Side-chain swaps in a nanobody against a phage gp6-like connector protein

The target is a phage gp6-like head-tail connector protein from Endozoicomonas montiporae, and the sequence shown may be a single domain of it. The site lies on a helical face that mixes nonpolar and acidic residues, flanked by the N-terminus and loops. All structures and effects on binding described here are computed, and none has been measured.

Target sequence: MQFLTLDQIKQQLRIELDNTDEDSYLELIGSAAESAVESYLNRSLYADEVPDDDSTGLVIKNHIQMAMLLIVTDFHENRCDTAEQTERTVPPLAERLLSAHRIINL

Starting nanobody: QVQLQESGGGLVEAGGSLRLSCLGSGLLSNFNVIGWFRQAPGKEREFVASIGIAVGRTNYADSVKGRFTISRDNAKNTVYLQMSSLKPEDTAVYYCAGLIRGNRPVWGQGTQVTVSS

Structure prediction before any mutation:
């Protein structure tokens, strides 16, 4: 993960910070949430500054990081679902936090 | 159901190089992320590297930064982990894993990497 930490994810999911039993799983869903936000925005995210060769990059903001955590929650809550779901990467509340930053290809 | 299969593990001397492959039975473009994890005997499974599918954003554990490179080849439906400057502490079973949104994580069966001093 580049923008989220395991501690942030554990706090979001109400997991004790010293509980490491699922760290690999949490890293995976955290990385997936970061990727889902970049996919939704159609932009690369950066911690500090956008490189000169990336005309559509975006420096991460707190509400974008909050959207990542909401997506982590969605992934975690659907962990036990038996229904196969594809193409649905952004829950409605996360979409509301992200939509103003989205670049739409036409 | 999509499955992942690792290959390319083996025995290598310290300072050597090895490339691991992760092949999907379905399209890798259906994943939000593909990653590599490893587990040494008596230790918990730990993160190694990941690649975001949409933008290709890579992420690495601090212990492998500058030595390992993750990449993908969509035409071959494969994700690679290029390992260089290998150390005995890199000895582990290496797993590839991915997450399709709304589904459980998909884990490969693992491939053994052994680095001799």
């Amino acid at each position: 993960m580049q923008f989220l930490t395991l501690d942030q994810i554990k706090q979001q999911l109400r997991i004790e910070l010293d509980n490491t039993d699922e760290d690999s799983y949490l890293e995976l869903i955290g990385s997936a949430a970061e990727s889902a936000v970049e996919s939704y925005l159609n932009r690369s995210l950066y911690a500090d500054e956008v490189p000169d060769d990336d005309s559509t990059g975006l420096v991460i903001k707190n509400h974008i990081q909050m959207a990542m955590l909401l997506i982590v929650t969605d992934f975690h809550e659907n962990r036990c679902d038996t229904a196969e779901q594809t193409e649905r990467t952004v829950p409605p509340l996360a979409e509301r936090l992200l939509s103003a930053h989205r670049i739409i290809n036409l | 159901q999509v499955q992942l299969q690792e290959s390319g593990g083996g025995l290598v001397e310290a300072g050597g190089s090895l490339r691991l492959s992760c092949l999907g039975s379905g399209l890798l473009s259906n994943f939000n992320v593909i990653g590599w994890f490893r587990q040494a005997p008596g230790k918990e499974r730990e993160f190694v590297a990941s690649i975001g599918i949409a933008v290709g954003r890579t992420n690495y554990a601090d212990s492998v930064k500058g030595r390992f490179t993750i990449s993908r080849d969509n035409a071959k439906n494969t994700v690679y982990l290029q390992m260089s400057s290998l150390k005995p502490e890199d000895t582990a079973v290496y797993y590839c894993a991915g997450l399709i949104r709304g589904n459980r994580p998909v884990w490969g069966q693992g491939t053994q990497v052994t680095v001799s001093s």

Numbering is sequential along each chain and follows no antibody scheme. At the start, the binder's CDR1 rests on target S31, A32 and S35, and its CDR2 reaches target M1, Q2 and E38. CDR3 meets target Y25, I29, F75 and C80, while the framework covers target S24, E27 and L28. Each round alters the working design, meaning the best one so far. All swaps are in the binder.

Round 1. A54Q + R57Y is predicted to bind much worse and is dropped. In CDR2, A54 only grazes target S39, whereas R57 forms a salt bridge with target E38 and a hydrogen bond to the backbone of target L45. The variant cannot be placed reliably. Tyrosine lacks the charge and both swaps add bulk, but their effects cannot be separated.

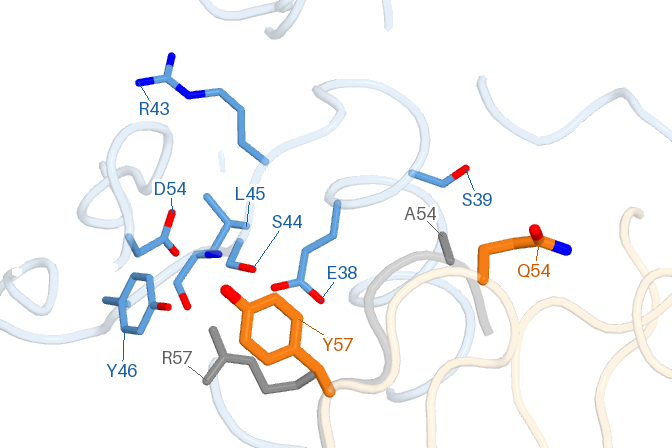
R57Y and A54Q laid onto the earlier pose near target E38, S39 and L45, with old side chains gray, new ones orange and target residues blue. The close-ups each come from a single predicted structure, whose polar contacts are dashed; only those that persist from model to model count as bonds in the text.

Round 2. With N59Q + G98N, computed binding goes down, and the working design stands. The longer Q59 in CDR2 keeps its packing on target M1 and Q2 and adds hydrogen bonds to their backbone. Position 98 in CDR3 stays at the fringe of target L28. Binder N32 loses target A32 as F31 gains target A36, so a shift in CDR1 may offset the new bonds.

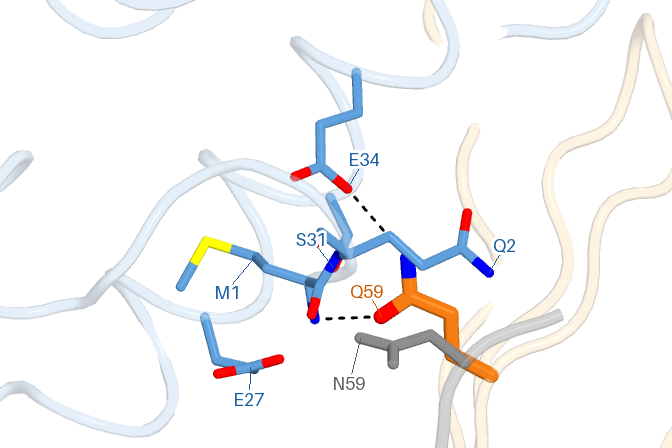
N59Q with target M1, Q2 and E34.

Round 3. G102I + N103D is disfavored by the calculation and set aside. These CDR3 positions have only marginal contacts before and after, and binder W107 loses its packing on target S24. Aspartate may be poorly suited to a loop carrying target D81 and E84.

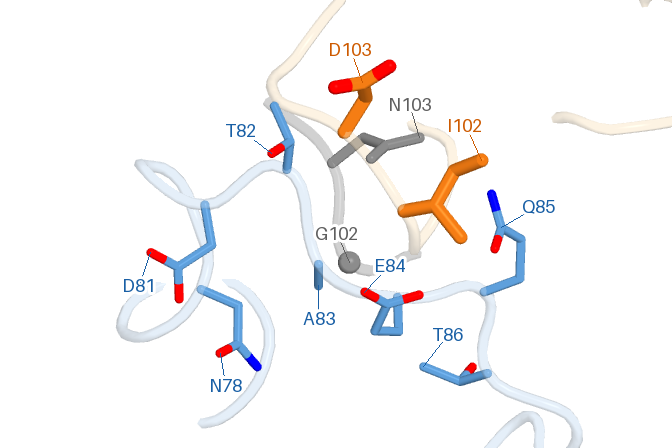
G102I and N103D beside target D81, E84 and Q85.

Round 4. Computed binding falls sharply for R57W + L99V, which is not kept. No dependable pose emerges. Tryptophan cannot reproduce the salt bridge to target E38, and valine may be too short for the nonpolar patch of target I29, A32 and F75 that L99 covers from CDR3.

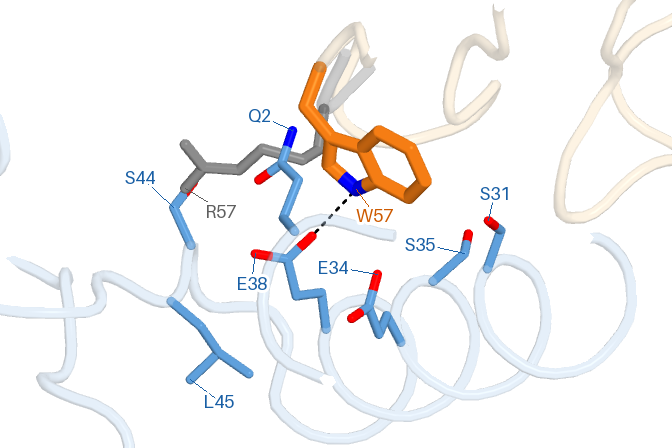
R57W near target Q2, E34 and E38.

Round 5. R101F + G102S is predicted to bind worse and is discarded. In CDR3, F101 trades a hydrogen bond to the backbone of target R88 for broad packing that includes target A36, I71 and F75, while S102 stays peripheral. Binder S50 gains a hydrogen bond to target S31, but F37 and W107 lose target E27 and S24, respectively. The new packing may come at the framework's expense.

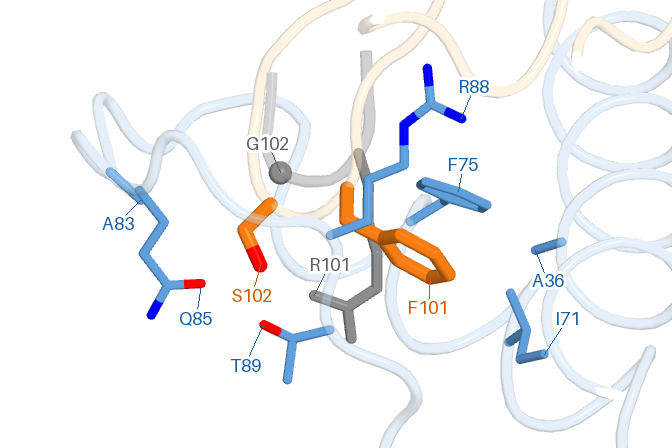
R101F and G102S with target A36, I71, F75 and R88.

Round 6. V55I + R104T leaves computed binding about level, so the working design is unchanged. I55 in CDR2 lies against target E38 as valine does. In CDR3, T104 replaces packing on target C80 with a hydrogen bond to its backbone, suggesting that arginine's charge is dispensable here.

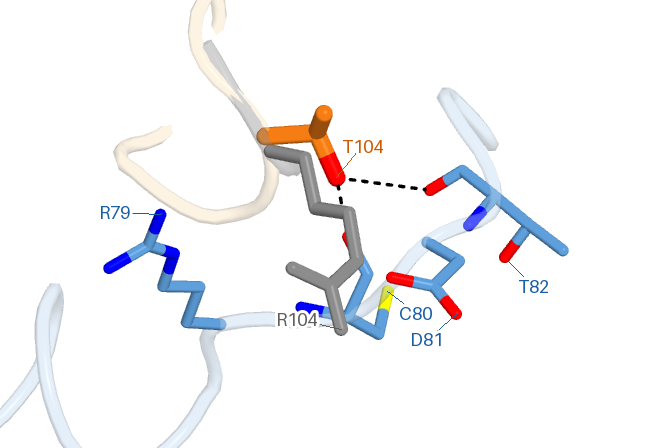
R104T beside target R79, C80 and D81.

Round 7. The calculation shows no real preference for N32T + A97G, and the pair is not adopted. T32 in CDR1 keeps target A32 but loses the backbone hydrogen bond to target S35. Position 97, at the base of CDR3, still only skims target L28. Elsewhere, gains and losses appear to balance: binder V33 moves from target S31 to L28, for example, while L99 loses target A32.

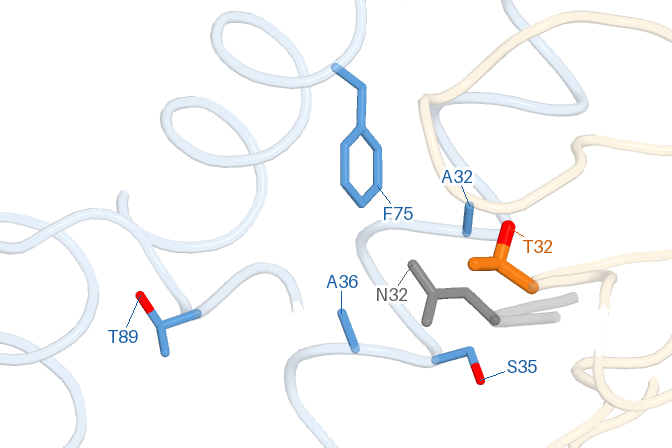
N32T near target A32, S35 and F75.

Round 8. A97G + R101D is predicted to bind about as well as the working design, which stays. G97 remains marginal, and D101 gives up the bond to target R88 without finding a steady partner. Binder R45 lets go of target S24, while V33 and W107 gain target L28. The R101 bond thus seems nonessential.

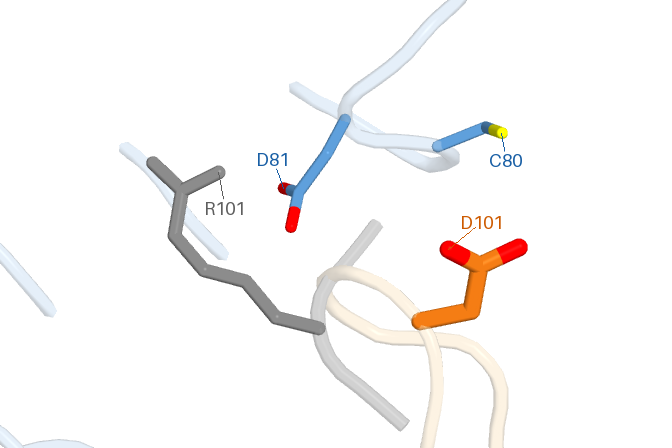
R101D near target C80 and D81, with the old binder laid onto the new pose.

Round 9. G52L + N103S is strongly disfavored by the calculation and is dropped. Beforehand, G52 in CDR2 just brushes target S35, and N103 brushes target A83 to Q85. The variant has no reliable pose. Leucine may crowd the helix or distort CDR2, though the serine swap could also contribute.

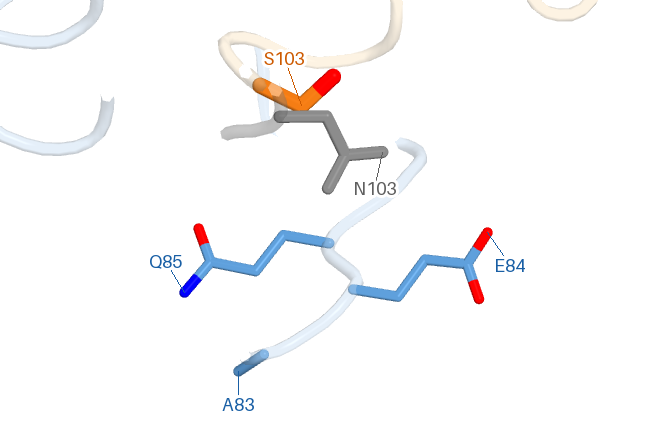
N103S laid onto the earlier pose beside target A83, E84 and Q85.

Round 10. For G102Q + P105K, computed binding goes far down, and neither swap is retained. G102 has little contact, but P105 in CDR3 sits against target Y25, and the variant's placement is uncertain. Replacing a rigid, nonpolar ring with a flexible, charged chain could cost both packing and loop shape.

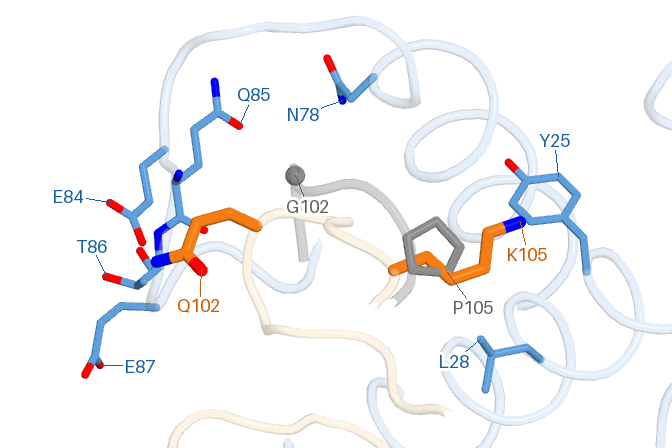
G102Q and P105K laid onto the earlier pose near target Y25, L28 and Q85.

Round 11. A97L + L99W is predicted to bind much worse and is set aside. The variant yields no convincing complex. Both swaps enlarge side chains facing the helix that bears target L28, I29 and A32, where there may be too little room.

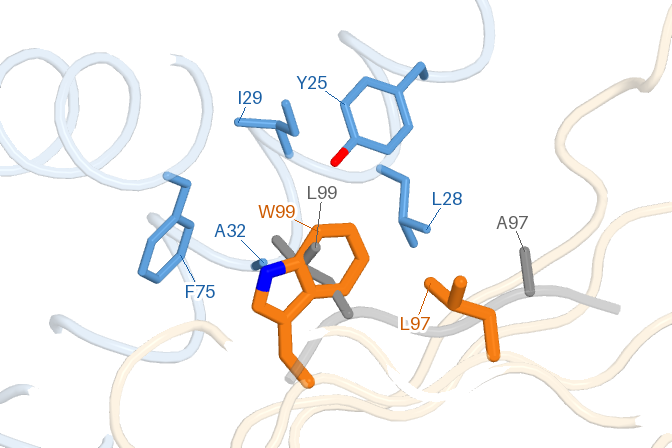
L99W and A97L with target L28, I29, A32 and F75.

Round 12. The calculation strongly disfavors N59E + R101S, so it goes no further. With no trustworthy pose, the earlier contacts with target M1, Q2 and R88 cannot be followed. Since losing R101 is tolerated in round 8, the likelier cause is the new negative charge near target E27 and E34.

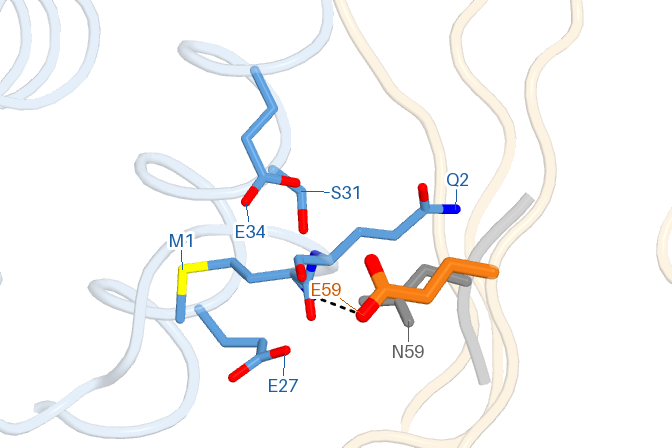
N59E among target M1, Q2, E27 and E34.

Round 13. V33T + G98F sends computed binding steeply down and is discarded. V33 in CDR1 packs against target S31 and A32, and G98 lies close to target L28, but the variant does not settle into a clear pose. A polar group in that packing, or a large ring replacing glycine, could be responsible.

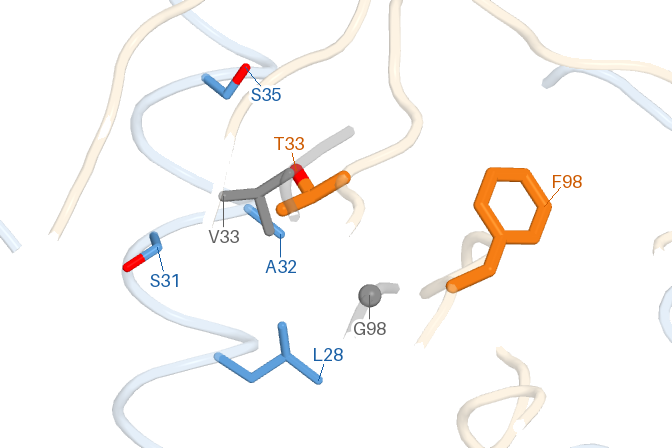
V33T and G98F near target L28, S31 and A32.

Round 14. R57S + R101G makes little difference to computed binding and is not carried forward. S57 exchanges the salt bridge for a hydrogen bond to target E38. G101 nearly loses target R88, while binder N103 picks it up and pairs backbones with target C80. Unless these gains mask a loss, position 57 can do without charge, which points to bulk or the partner swaps in rounds 1 and 4.

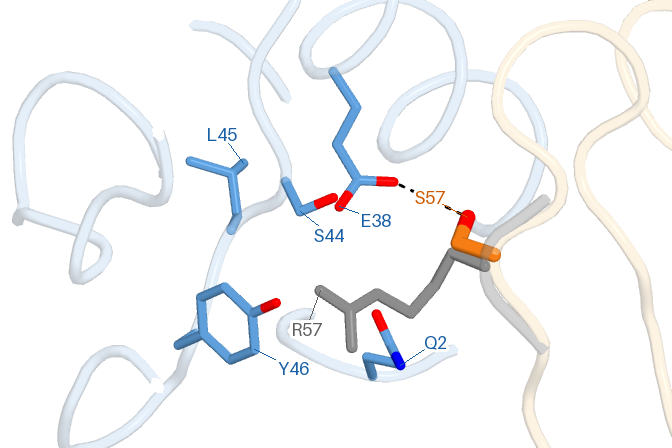
R57S with target Q2, E38 and L45.

Round 15. G98M + L99N is predicted to bind worse, leaving the working design in place. M98 gains no real hold on target L28. N99 meets target L28 and A32 but loses I29 and F75, and a polar amide is probably a poor substitute for leucine on this nonpolar patch.

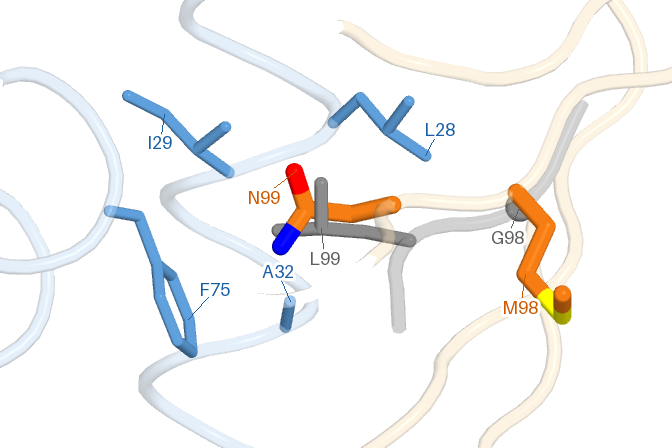
L99N and G98M with target L28, I29, A32 and F75.

Round 16. N32R + G102S is favored by the calculation and becomes the working design. R32 loses the backbone bond to target S35 but keeps target A32 and reaches F75, plausibly through its long aliphatic stem. S102 packs on target Q85 and pairs backbones with target C80, while binder V33 shifts onto target L28. G102S makes no such pairing in round 5, so its role seems to depend on context, and neither swap can take sole credit.

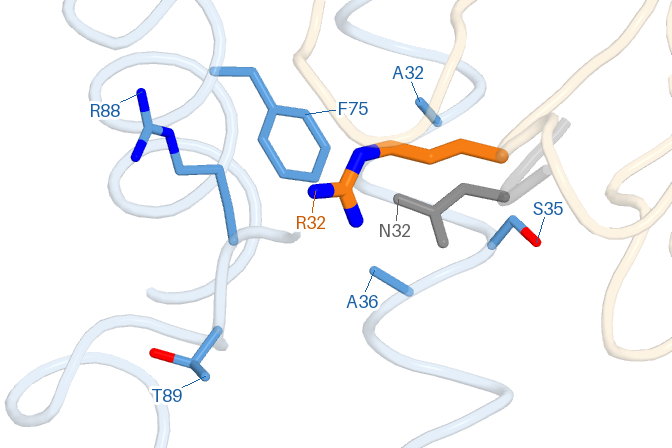
N32R near target A32, S35 and F75.

Round 17. With T58I + R104L, computed binding goes up, and both swaps are kept. T58 in CDR2 is by now barely in reach of target Q2, and I58 has no steady contact. L104 packs against target R79, which R104 only grazes, and may relieve repulsion between the arginines. Binder R57 loses its bond to target L45 but gains a salt bridge to target E34, which N59 also hydrogen-bonds. Either swap could drive the gain.

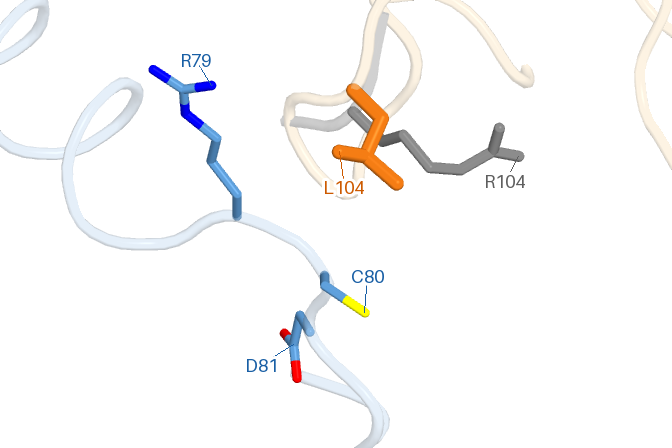
R104L beside target R79, C80 and D81.

The best design overall carries N32R + T58I + G102S + R104L. It has a confidently modelled interface and is predicted to bind much better than the starting nanobody.

Final nanobody: QVQLQESGGGLVEAGGSLRLSCLGSGLLSNFRVIGWFRQAPGKEREFVASIGIAVGRINYADSVKGRFTISRDNAKNTVYLQMSSLKPEDTAVYYCAGLIRSNLPVWGQGTQVTVSS

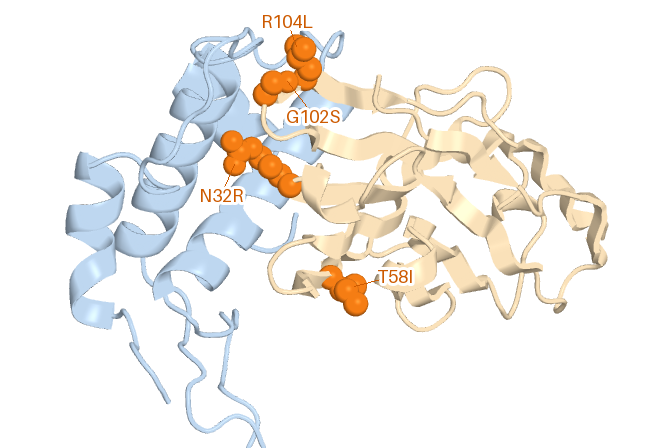
The final complex, with the target pale blue, the binder pale orange and the side chains that differ from the start as orange spheres.

Because every round pairs swaps, the preferences at single positions are inferences. The predictions favor closely fitted, mostly nonpolar cover over target Y25, L28, I29 and A32, supplied by binder V33, F37, L99 and P105, with the long R32 extending to target F75. At target E34 and E38 they favor positive charge or hydrogen-bond donors, here binder R57 and N59. Along the target loop at N78 to C80, the favored design uses backbone pairing from a small S102, hydrogen bonds from N103 and a nonpolar L104.

The calculation disfavors variants with aromatics at binder 57, added bulk at 52, 97 or 98, acids at 59 or 103, or replacements for V33, L99 or P105. Extra contacts alone do not ensure better predicted binding, and the favored changes are those that leave the central packing largely in place while refitting its edges.